Mutating an antibody Fv against a Myroides DUF2812 domain-containing protein

The surface this Fv covers on the Myroides DUF2812 domain-containing protein centers on a helical stretch that displays leucine, isoleucine and tryptophan beside serines and glutamates. The Fv also reaches both ends of the target chain. Every binding call here, like every structure, comes from computation rather than measurement.

Target sequence: MQCTLKDISTEDWNTILTFLRKNKWTVIKQYPLLAFDKGIDQDYYHLKKENTIIKMDWCNWFEGEITADSLIIEWLLSELKFTYLSS

Starting Fv: VH: QVQLVQSGPEVKKPGASVKVSCKASGYTFNNYGISWVRQAPGQGLEWLGWIIVAVGPTNYAQKFQGRVTMTTDTSTSTASMELRSLRSDDTAVYYCARYSSKSVDENGNRIAFFFDPWGQGTLVTVSS VL: DIQMTQSPVSLSASVGDRVTITCRASQSVRSRLNWYQQKPGRAPKLLIYYASILHTGGPSRFSGRGSETEFSLTISSLQPEDFATYYCQQSYLFPRTFGQGTKLEIK

This is the structural model for those sequences.
């Protein structure tokens, strides 16, 4: 079941991104590399492994979000020992 | 109907390894996780770890880290748990259970996680 | 790890009685608390999830309540088939942990 984890700190959001890339998740779409405001006002990454997709979104106002299957989110939080929960 | 069927009982000596299998049917195996839970005779329930079928990497309880390996085979819809370096206090019934999630509100902001269904259990006896 | 403590450890009651079993967590688990029923020689069976939601097919005489650290399971009118051991289980943090169980015996 798809869900969105919100209010992820910028530091933790970047940690998740790095973790996914090290664990063979492929970036299939991202905020344009040459955009002036990339990583300043907003950013996003879509990552894929097998038939599973994780969407990562960030902006300066609300910081990080992750949209994925609920089990994938549980796996990420468990691996990185984060305590974020959708409620 | 959703069902998990486990391999038969095992008798092992201390120091050996055991592999318990769990065959799933009646649902899309790749959309769920599999957890392993054990129960020593007359005792309560103890979680060993889980695996997400679609992703692969597993999460083990620290007590079993280094001694347990959990795997899946999507072509046969089968999960397996191997416990190594067995001791007499590893004597227990070992259960597989589907690790499931469910939204508890209309917006998906509240999510429940639980074990349903469970396999029938596999008795592993470790004796000298 | 989050320790789950159930009380009582065992309980005897008569058919028709109202029975309440409690579960306490060593830290907040919000509402991510499940109850399982296990009959002798059988696998556990999901009864209640998310503190208070009755699993599909469960008898309406079972109800759960609580949040954070204090939870209870109530059987409004005990039936002979309710003889079992009941376990609470938190699904807030890993590792997942269970209470030690409450054995319900019918007089």
């Amino acid at each position: 079941m798809q869900c969105t984890l919100k209010d992820i700190s910028t530091e933790d959001w970047n940690t998740i991104l790095t973790f996914l890339r090290k664990n063979k998740w492929t970036v299939i779409k991202q905020y344009p590399l040459l955009a002036f405001d990339k990583g300043i006002d907003q950013d996003y990454y879509h990552l894929k492994k097998e038939n599973t997709i994780i969407k990562m979104d960030w902006c300066n106002w609300f910081e990080g979000e992750i949209t994925a299957d609920s089990l994938i989110i549980e796996w990420l939080l468990s691996e990185l020992k984060f305590t974020y929960l959708s409620s | 109907q959703v069902q998990l069927v486990q391999s038969g009982p095992e008798v092992k000596k201390p120091g050996a390894s055991v592999k318990v299998s769990c065959k799933a049917s009646g649902y899309t195996f790749n959309n769920y996780g599999i957890s392993w839970v054990r129960q020593a005779p007359g005792q309560g329930l103890e979680w060993l770890g889980w695996i997400i079928v679609a992703v692969g990497p597993t999460n083990y309880a620290q007590k079993f880290q280094g001694r347990v390996t959990m795997t899946t085979d999507t072509s046969t819809s089968t999960a397996s748990m191997e416990l190594r370096s067995l001791r007499s206090d590893d004597t227990a019934v070992y259960y597989c259970a589907r690790y499931s999630s469910k939204s508890v509100d209309e917006n998906g902001n509240r999510i429940a996680f639980f074990f349903d269904p469970w396999g029938q259990g596999t008795l592993v006896t470790v004796s000298s | 790890d989050i320790q789950m403590t159930q009380s009582p450890v065992s309980l005897s009651a008569s058919v028709g009685d109202r029975v309440t079993i409690t579960c306490r967590a060593s830290q907040s688990v919000r509402s991510r608390l499940n109850w399982y029923q296990q009959k002798p020689g059988r696998a556990p069976k999901l009864l209640i999830y998310y503190a208070s939601i009755l699993h599909t097919g469960g008898p309406s005489r079972f109800s759960g309540r609580g949040s954070e650290t204090e939870f209870s399971l109530t059987i409004s009118s005990l039936q002979p088939e309710d003889f079992a051991t009941y376990y609470c289980q938190q699904s807030y943090l890993f590792p997942r942990t269970f209470g030690q169980g409450t054995k319900l015996e019918i007089k």

HC and LC mark the binder's heavy and light chains, each numbered sequentially rather than by an antibody scheme. At the start, CDR-H2 covers target Leu71, Ile72 and Trp75, CDR-H3 runs from target Ser70 out to Met1 and Ser87, and LC Arg32 and LC Arg96 form salt bridges with target Glu74. Each trial is made on the best design so far, called the reference, and compared with it.

1. Summary for HC R110Y: a predicted setback. HC Arg110, in CDR-H3, rests against target Ser87, the last residue of that chain. The tyrosine cannot be placed reliably, so its contacts offer no explanation. A flexible, positive side chain may suit the target's C-terminus better than a ring does. The arginine stays.

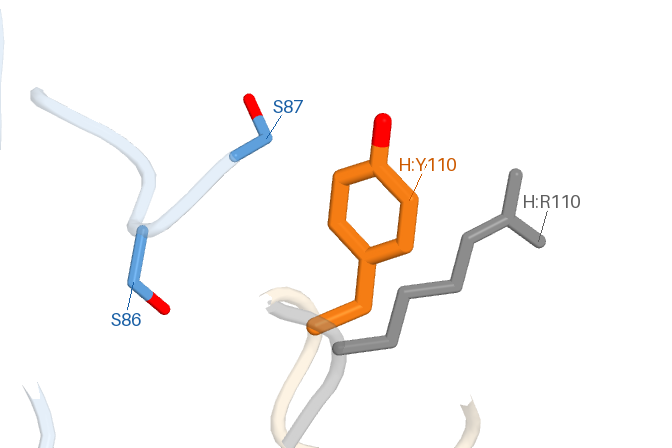
HC R110Y beside target Ser86 and Ser87, with the old side chain in gray, the new one in orange and target residues in blue. Here and below, any dashes link polar atoms that lie close in one sampled model; the text follows the consensus of the predictions, so the two can differ.

2. Predicted affinity for the target after HC I52V: about unchanged. HC Ile52, in CDR-H2, touches target Leu71, Ile72 and Trp75, whereas valine, one carbon smaller, reaches only Trp75. The two aliphatic contacts appear dispensable, but the mutation brings no clear gain and is not kept.

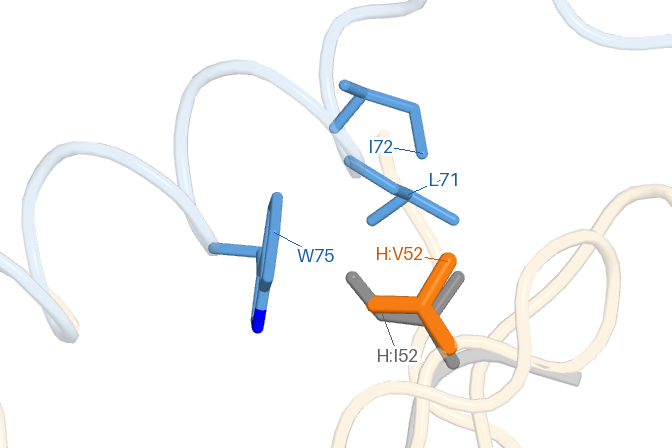
HC I52V with target Leu71, Ile72 and Trp75.

3. Here is the call for HC N109R: predicted binding is down. HC Asn109, in CDR-H3, has a backbone hydrogen bond to target Ser86 and a backbone-to-backbone one with Ser87. Arginine finds no lasting contact with the target. Its length or charge may disturb how the loop meets the target's tail. The reference stands.

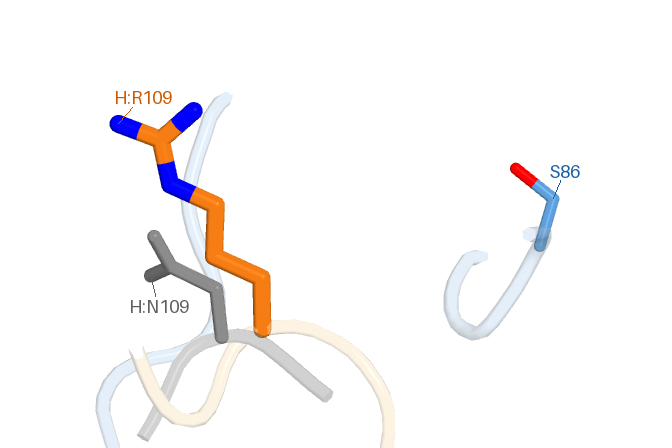
HC N109R near target Ser86.

4. HC Y99V with HC I111V is predicted to make the Fv a far looser binder than the reference. In CDR-H3, HC Tyr99 leans on target Leu71, and HC Ile111 on target Met1 and Cys3. Neither valine is modelled with confidence. Shrinking both side chains plausibly strips the loop of support in two places, though the blame cannot be divided between them. Both mutations are dropped.

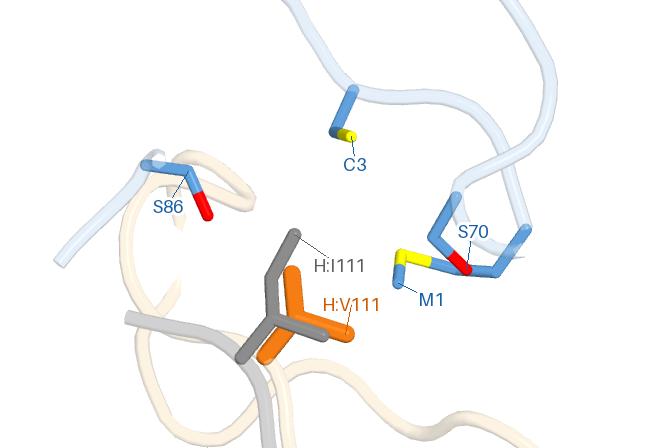
HC I111V with target Met1, Cys3, Ser70 and Ser86.

5. If you make HC N109D, predicted binding stays put. Aspartate gives up the asparagine's hydrogen bonds and only grazes target Ser86 and Ser87. Elsewhere, HC Val55 trades target Ile72 for Lys49, and HC Tyr99 gains a hydrogen bond to target Glu74. Both aspartate and arginine lose the bonds to the tail, so that loss alone probably does not explain trial 3. The asparagine remains.

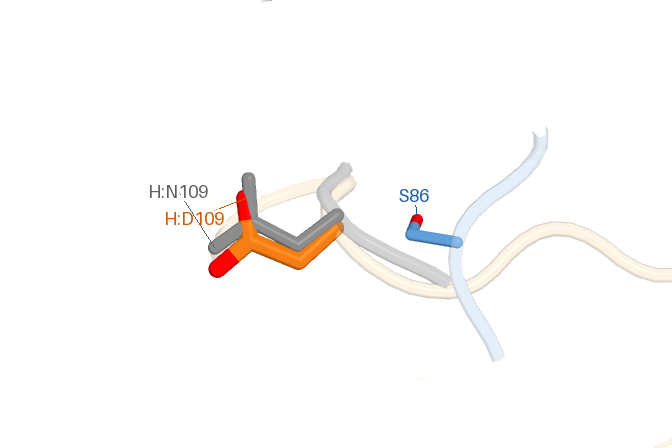
HC N109D near target Ser86.

6. Summary for LC Y50D: a computed setback. LC Tyr50, in CDR-L2, only brushes target Ser87, and the aspartate's position is uncertain. So faint a contact does not account for the result. A negative charge near the target's C-terminus may be unwelcome, or the ring may support neighboring binder loops. The tyrosine stays.

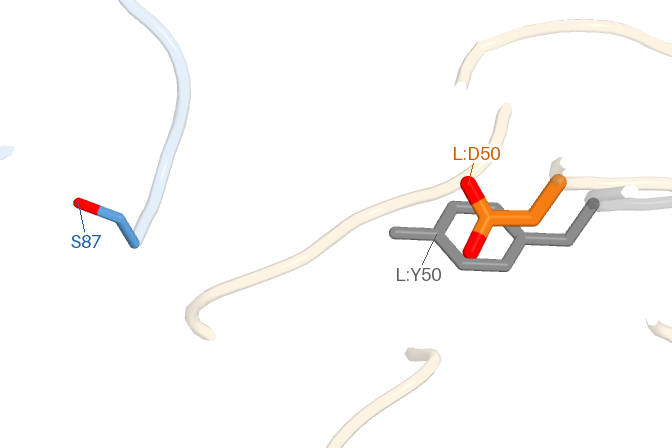
LC Y50D near target Ser87.

7. Modelled affinity after HC V55I with HC P57G: improved. HC Val55 touches target Trp25 and Ile72; isoleucine keeps both and adds Thr52 and Trp75. HC Pro57 lies against target Trp75, which glycine hardly reaches, and HC Asn59 loses its hydrogen bond to target Ser78. Fuller hydrophobic packing by the isoleucine is a plausible cause, but so is a freer CDR-H2 backbone, and neither mutation is tested alone. The pair enters the reference.

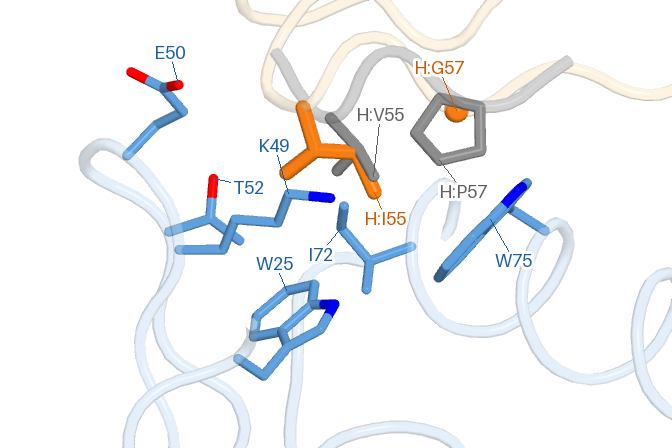
HC V55I and HC P57G with target Trp25, Lys49, Glu50, Thr52, Ile72 and Trp75.

8. The call for HC K102S with LC R32L: predicted binding is down. HC position 102 skims target Met1 as either lysine or serine. LC Arg32, in CDR-L1, has only marginal contact with target Glu74 and Leu85 in this reference, and leucine has no persistent contact at all. Removing two positive charges could weaken attraction to the acidic helix, though the contacts do not settle it. Neither mutation is kept.

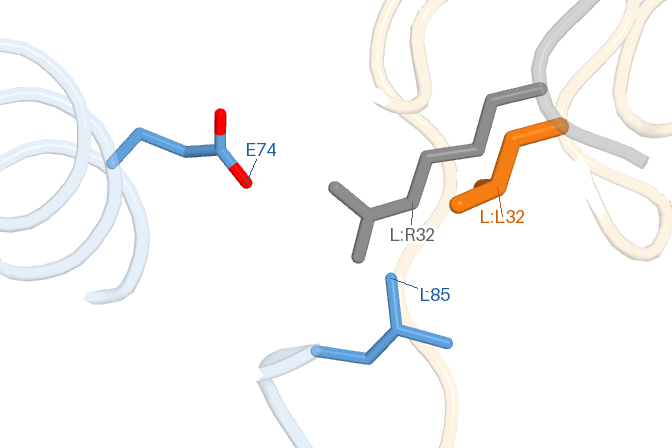
LC R32L with target Glu74 and Leu85.

9. HC S103R is expected to leave the Fv neither tighter nor looser. HC Ser103, in CDR-H3, sits against target Met1. Arginine preserves that contact and adds a hydrogen bond to the backbone of target Gln2. A bond at the end of a chain may only just repay the cost of ordering a long side chain. The serine remains.

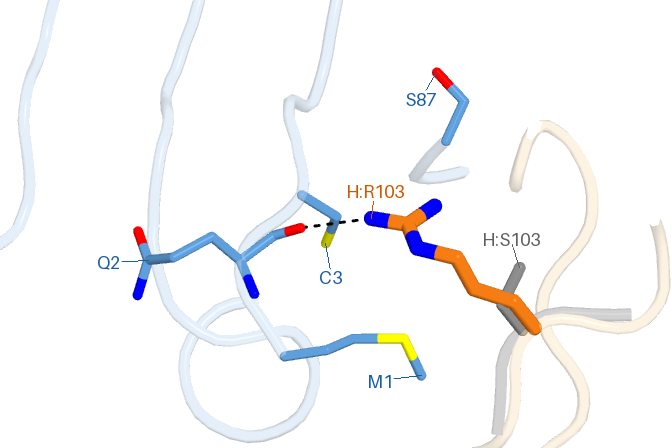
HC S103R with target Met1, Gln2, Cys3 and Ser87.

10. If you make LC L93I, computed binding holds level. Leucine and isoleucine at this CDR-L3 position both just graze target Thr83, while the adjacent LC Phe94 picks up contact with target Glu74. Moving a branch point at the rim of the interface seems to matter little, and the reference is unchanged.

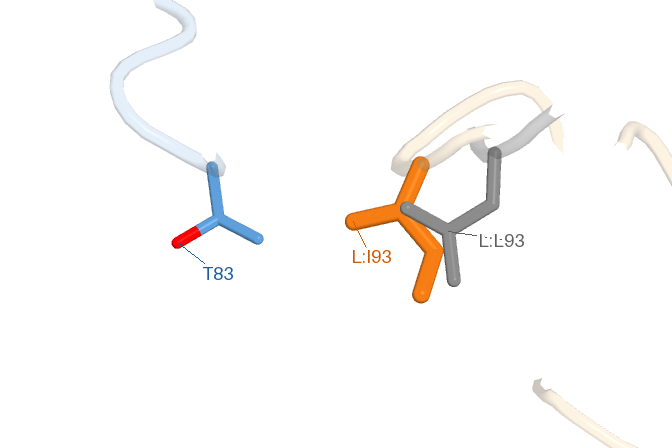
LC L93I near target Thr83.

11. Summary for HC I52V, now alongside HC Ile55 and HC Gly57: a predicted improvement. As in trial 2, valine lets go of target Leu71 and Ile72 and keeps Trp75. This time HC Thr58 gains a backbone hydrogen bond to target Trp75, and LC Phe94 gains contact with target Glu74. The smaller residue may let the altered CDR-H2 settle against the helix, which would explain why a once neutral mutation now helps. It is carried forward.

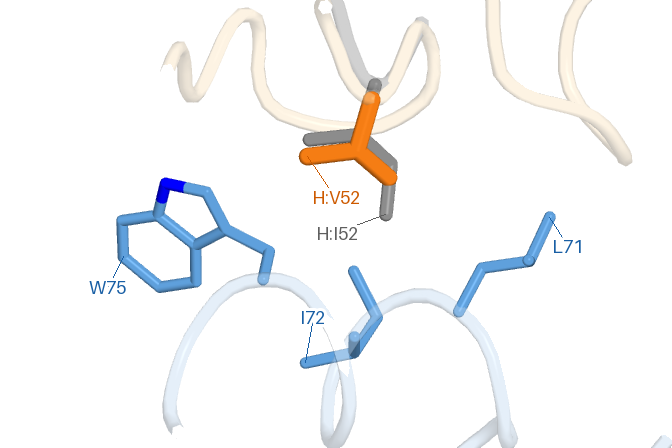
HC I52V beside target Leu71, Ile72 and Trp75.

12. Predicted affinity after LC Y92F: essentially unchanged. Either ring at this CDR-L3 position rests on target Leu85, suggesting that the hydroxyl contributes little. The backbone hydrogen bond from HC Thr58 to target Trp75 disappears without a clear penalty. The tyrosine stays.

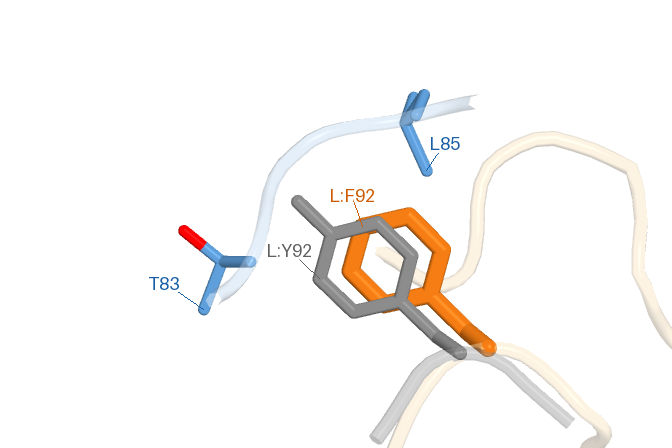
LC Y92F with target Thr83 and Leu85.

13. Here is the call for HC N109D with LC R30G: modelled binding is flat. HC Asn109's backbone hydrogen bond to target Ser86 gives way to glancing contact with Ser86 and Ser87, and glycine loses the contact LC Arg30 makes with target Ser87. HC Ile111 gains packing against target Met1, while HC Thr58 loses its bond to target Trp75. These particular tail contacts again look expendable. Neither mutation is adopted.

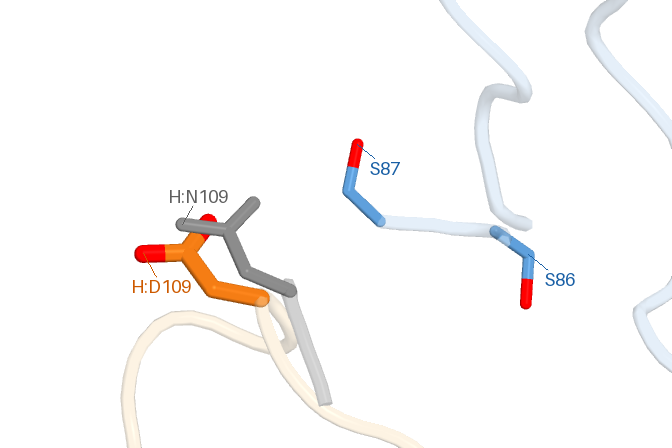
HC N109D with target Ser86 and Ser87.

14. LC F94H is predicted to make the Fv a tighter binder than the reference. LC Phe94, in CDR-L3, lies against target Glu74 and Ser78. Histidine still packs against Ser78 and also hydrogen bonds to it, which phenylalanine's ring cannot do. HC Asn59 gains a hydrogen bond to target Glu79 and HC Ile111 gains contact with target Met1, while HC Tyr99 loses its bond to target Glu74. A polar ring seems the better match for this polar part of the helix, and it joins the reference.

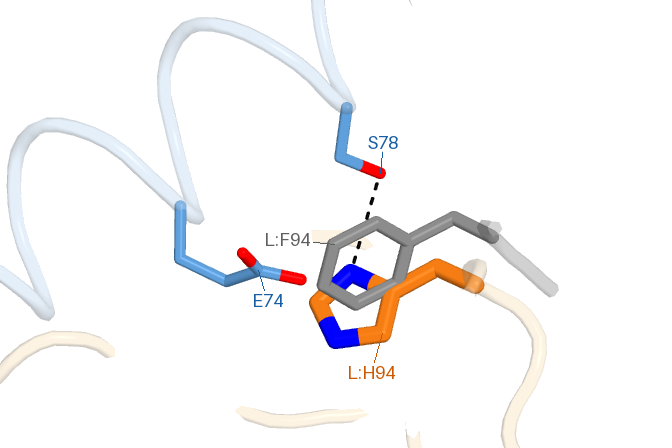
LC F94H with target Glu74 and Ser78.

15. If you make HC G57K, predicted binding goes down sharply. HC Gly57 scarcely meets target Trp75. Lysine does pack against that ring, but it brings its positive charge close to target Lys49. Repulsion probably outweighs the added contact, and losing glycine's backbone freedom may add to the cost. The glycine stays.

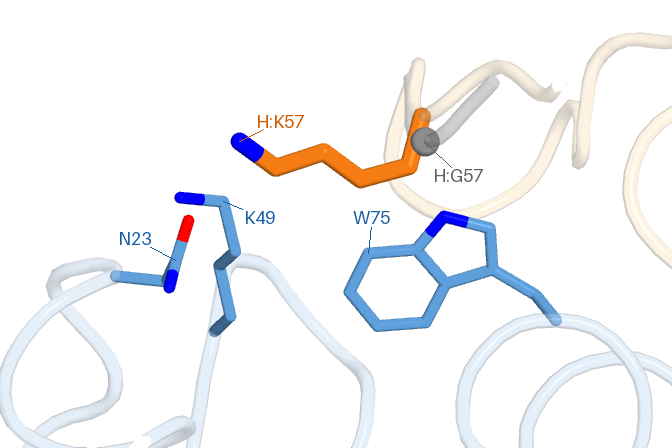
HC G57K with target Asn23, Lys49 and Trp75.

16. Summary for HC G56A with HC F115M: a neutral change in the prediction. Neither position, in CDR-H2 and CDR-H3 respectively, holds a consistent target contact before or after. LC Tyr50 gains packing against target Ser87 and LC Leu93 against target Thr83, with no evident net benefit. The pair is not kept.

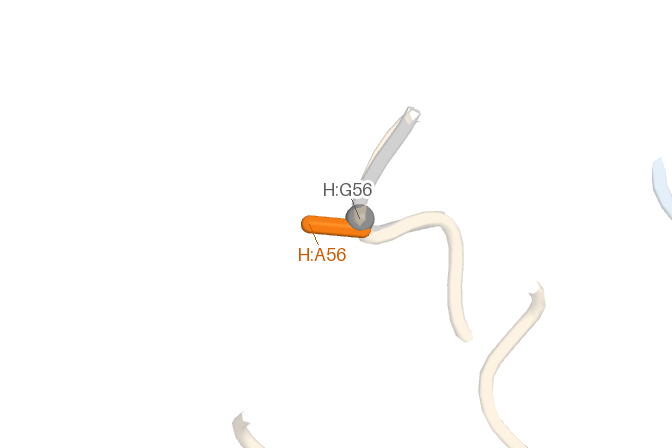
HC G56A, with no target residue close enough to be drawn.

The best design overall is the one from trial 14, carrying HC I52V, HC V55I, HC P57G and LC F94H. It is predicted to bind far better than the starting Fv, and its interface is modelled with confidence.

Final Fv: VH: QVQLVQSGPEVKKPGASVKVSCKASGYTFNNYGISWVRQAPGQGLEWLGWIVVAIGGTNYAQKFQGRVTMTTDTSTSTASMELRSLRSDDTAVYYCARYSSKSVDENGNRIAFFFDPWGQGTLVTVSS VL: DIQMTQSPVSLSASVGDRVTITCRASQSVRSRLNWYQQKPGRAPKLLIYYASILHTGGPSRFSGRGSETEFSLTISSLQPEDFATYYCQQSYLHPRTFGQGTKLEIK

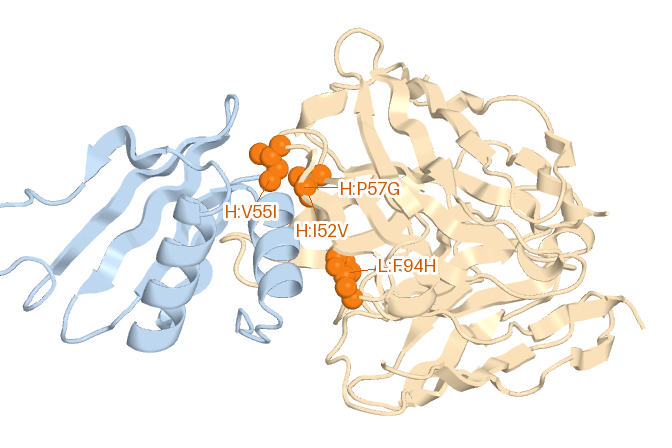
The whole final complex, with the target in pale blue, the binder in pale orange and the side chains that differ from the start as orange spheres.

For this target, the predictions favor a close hydrophobic fit around its Trp75. That fit comes from aromatic HC Trp50, from HC Ile55 reaching to target Trp25, Thr52 and Ile72, and from a compact HC Val52, which helps once HC Ile55 and HC Gly57 are present. HC Tyr99 and HC Phe113 add aromatic cover for target Leu71.

The polar residues of the helix are best served by polar partners: LC His94 at target Ser78, HC Asn59 at target Ser78 and Glu79, HC Ser101 at target Ser70, and the positive LC Arg96 at target Glu74. Of these, only LC position 94 is tested by mutation. At the edges, either tyrosine or phenylalanine at LC position 92 covers target Leu85, and HC Ser103 and HC Ile111 meet target Met1.

The predictions argue against a positive charge near target Lys49, against shrinking HC Tyr99 and HC Ile111 together, and against removing the charges of HC Lys102 and LC Arg32 together. Near the target's tail, they disfavor arginine at HC position 109, tyrosine at HC position 110 and aspartate at LC position 50. No mutation near the target's termini brings a predicted gain; the gains all come from residues facing the helix.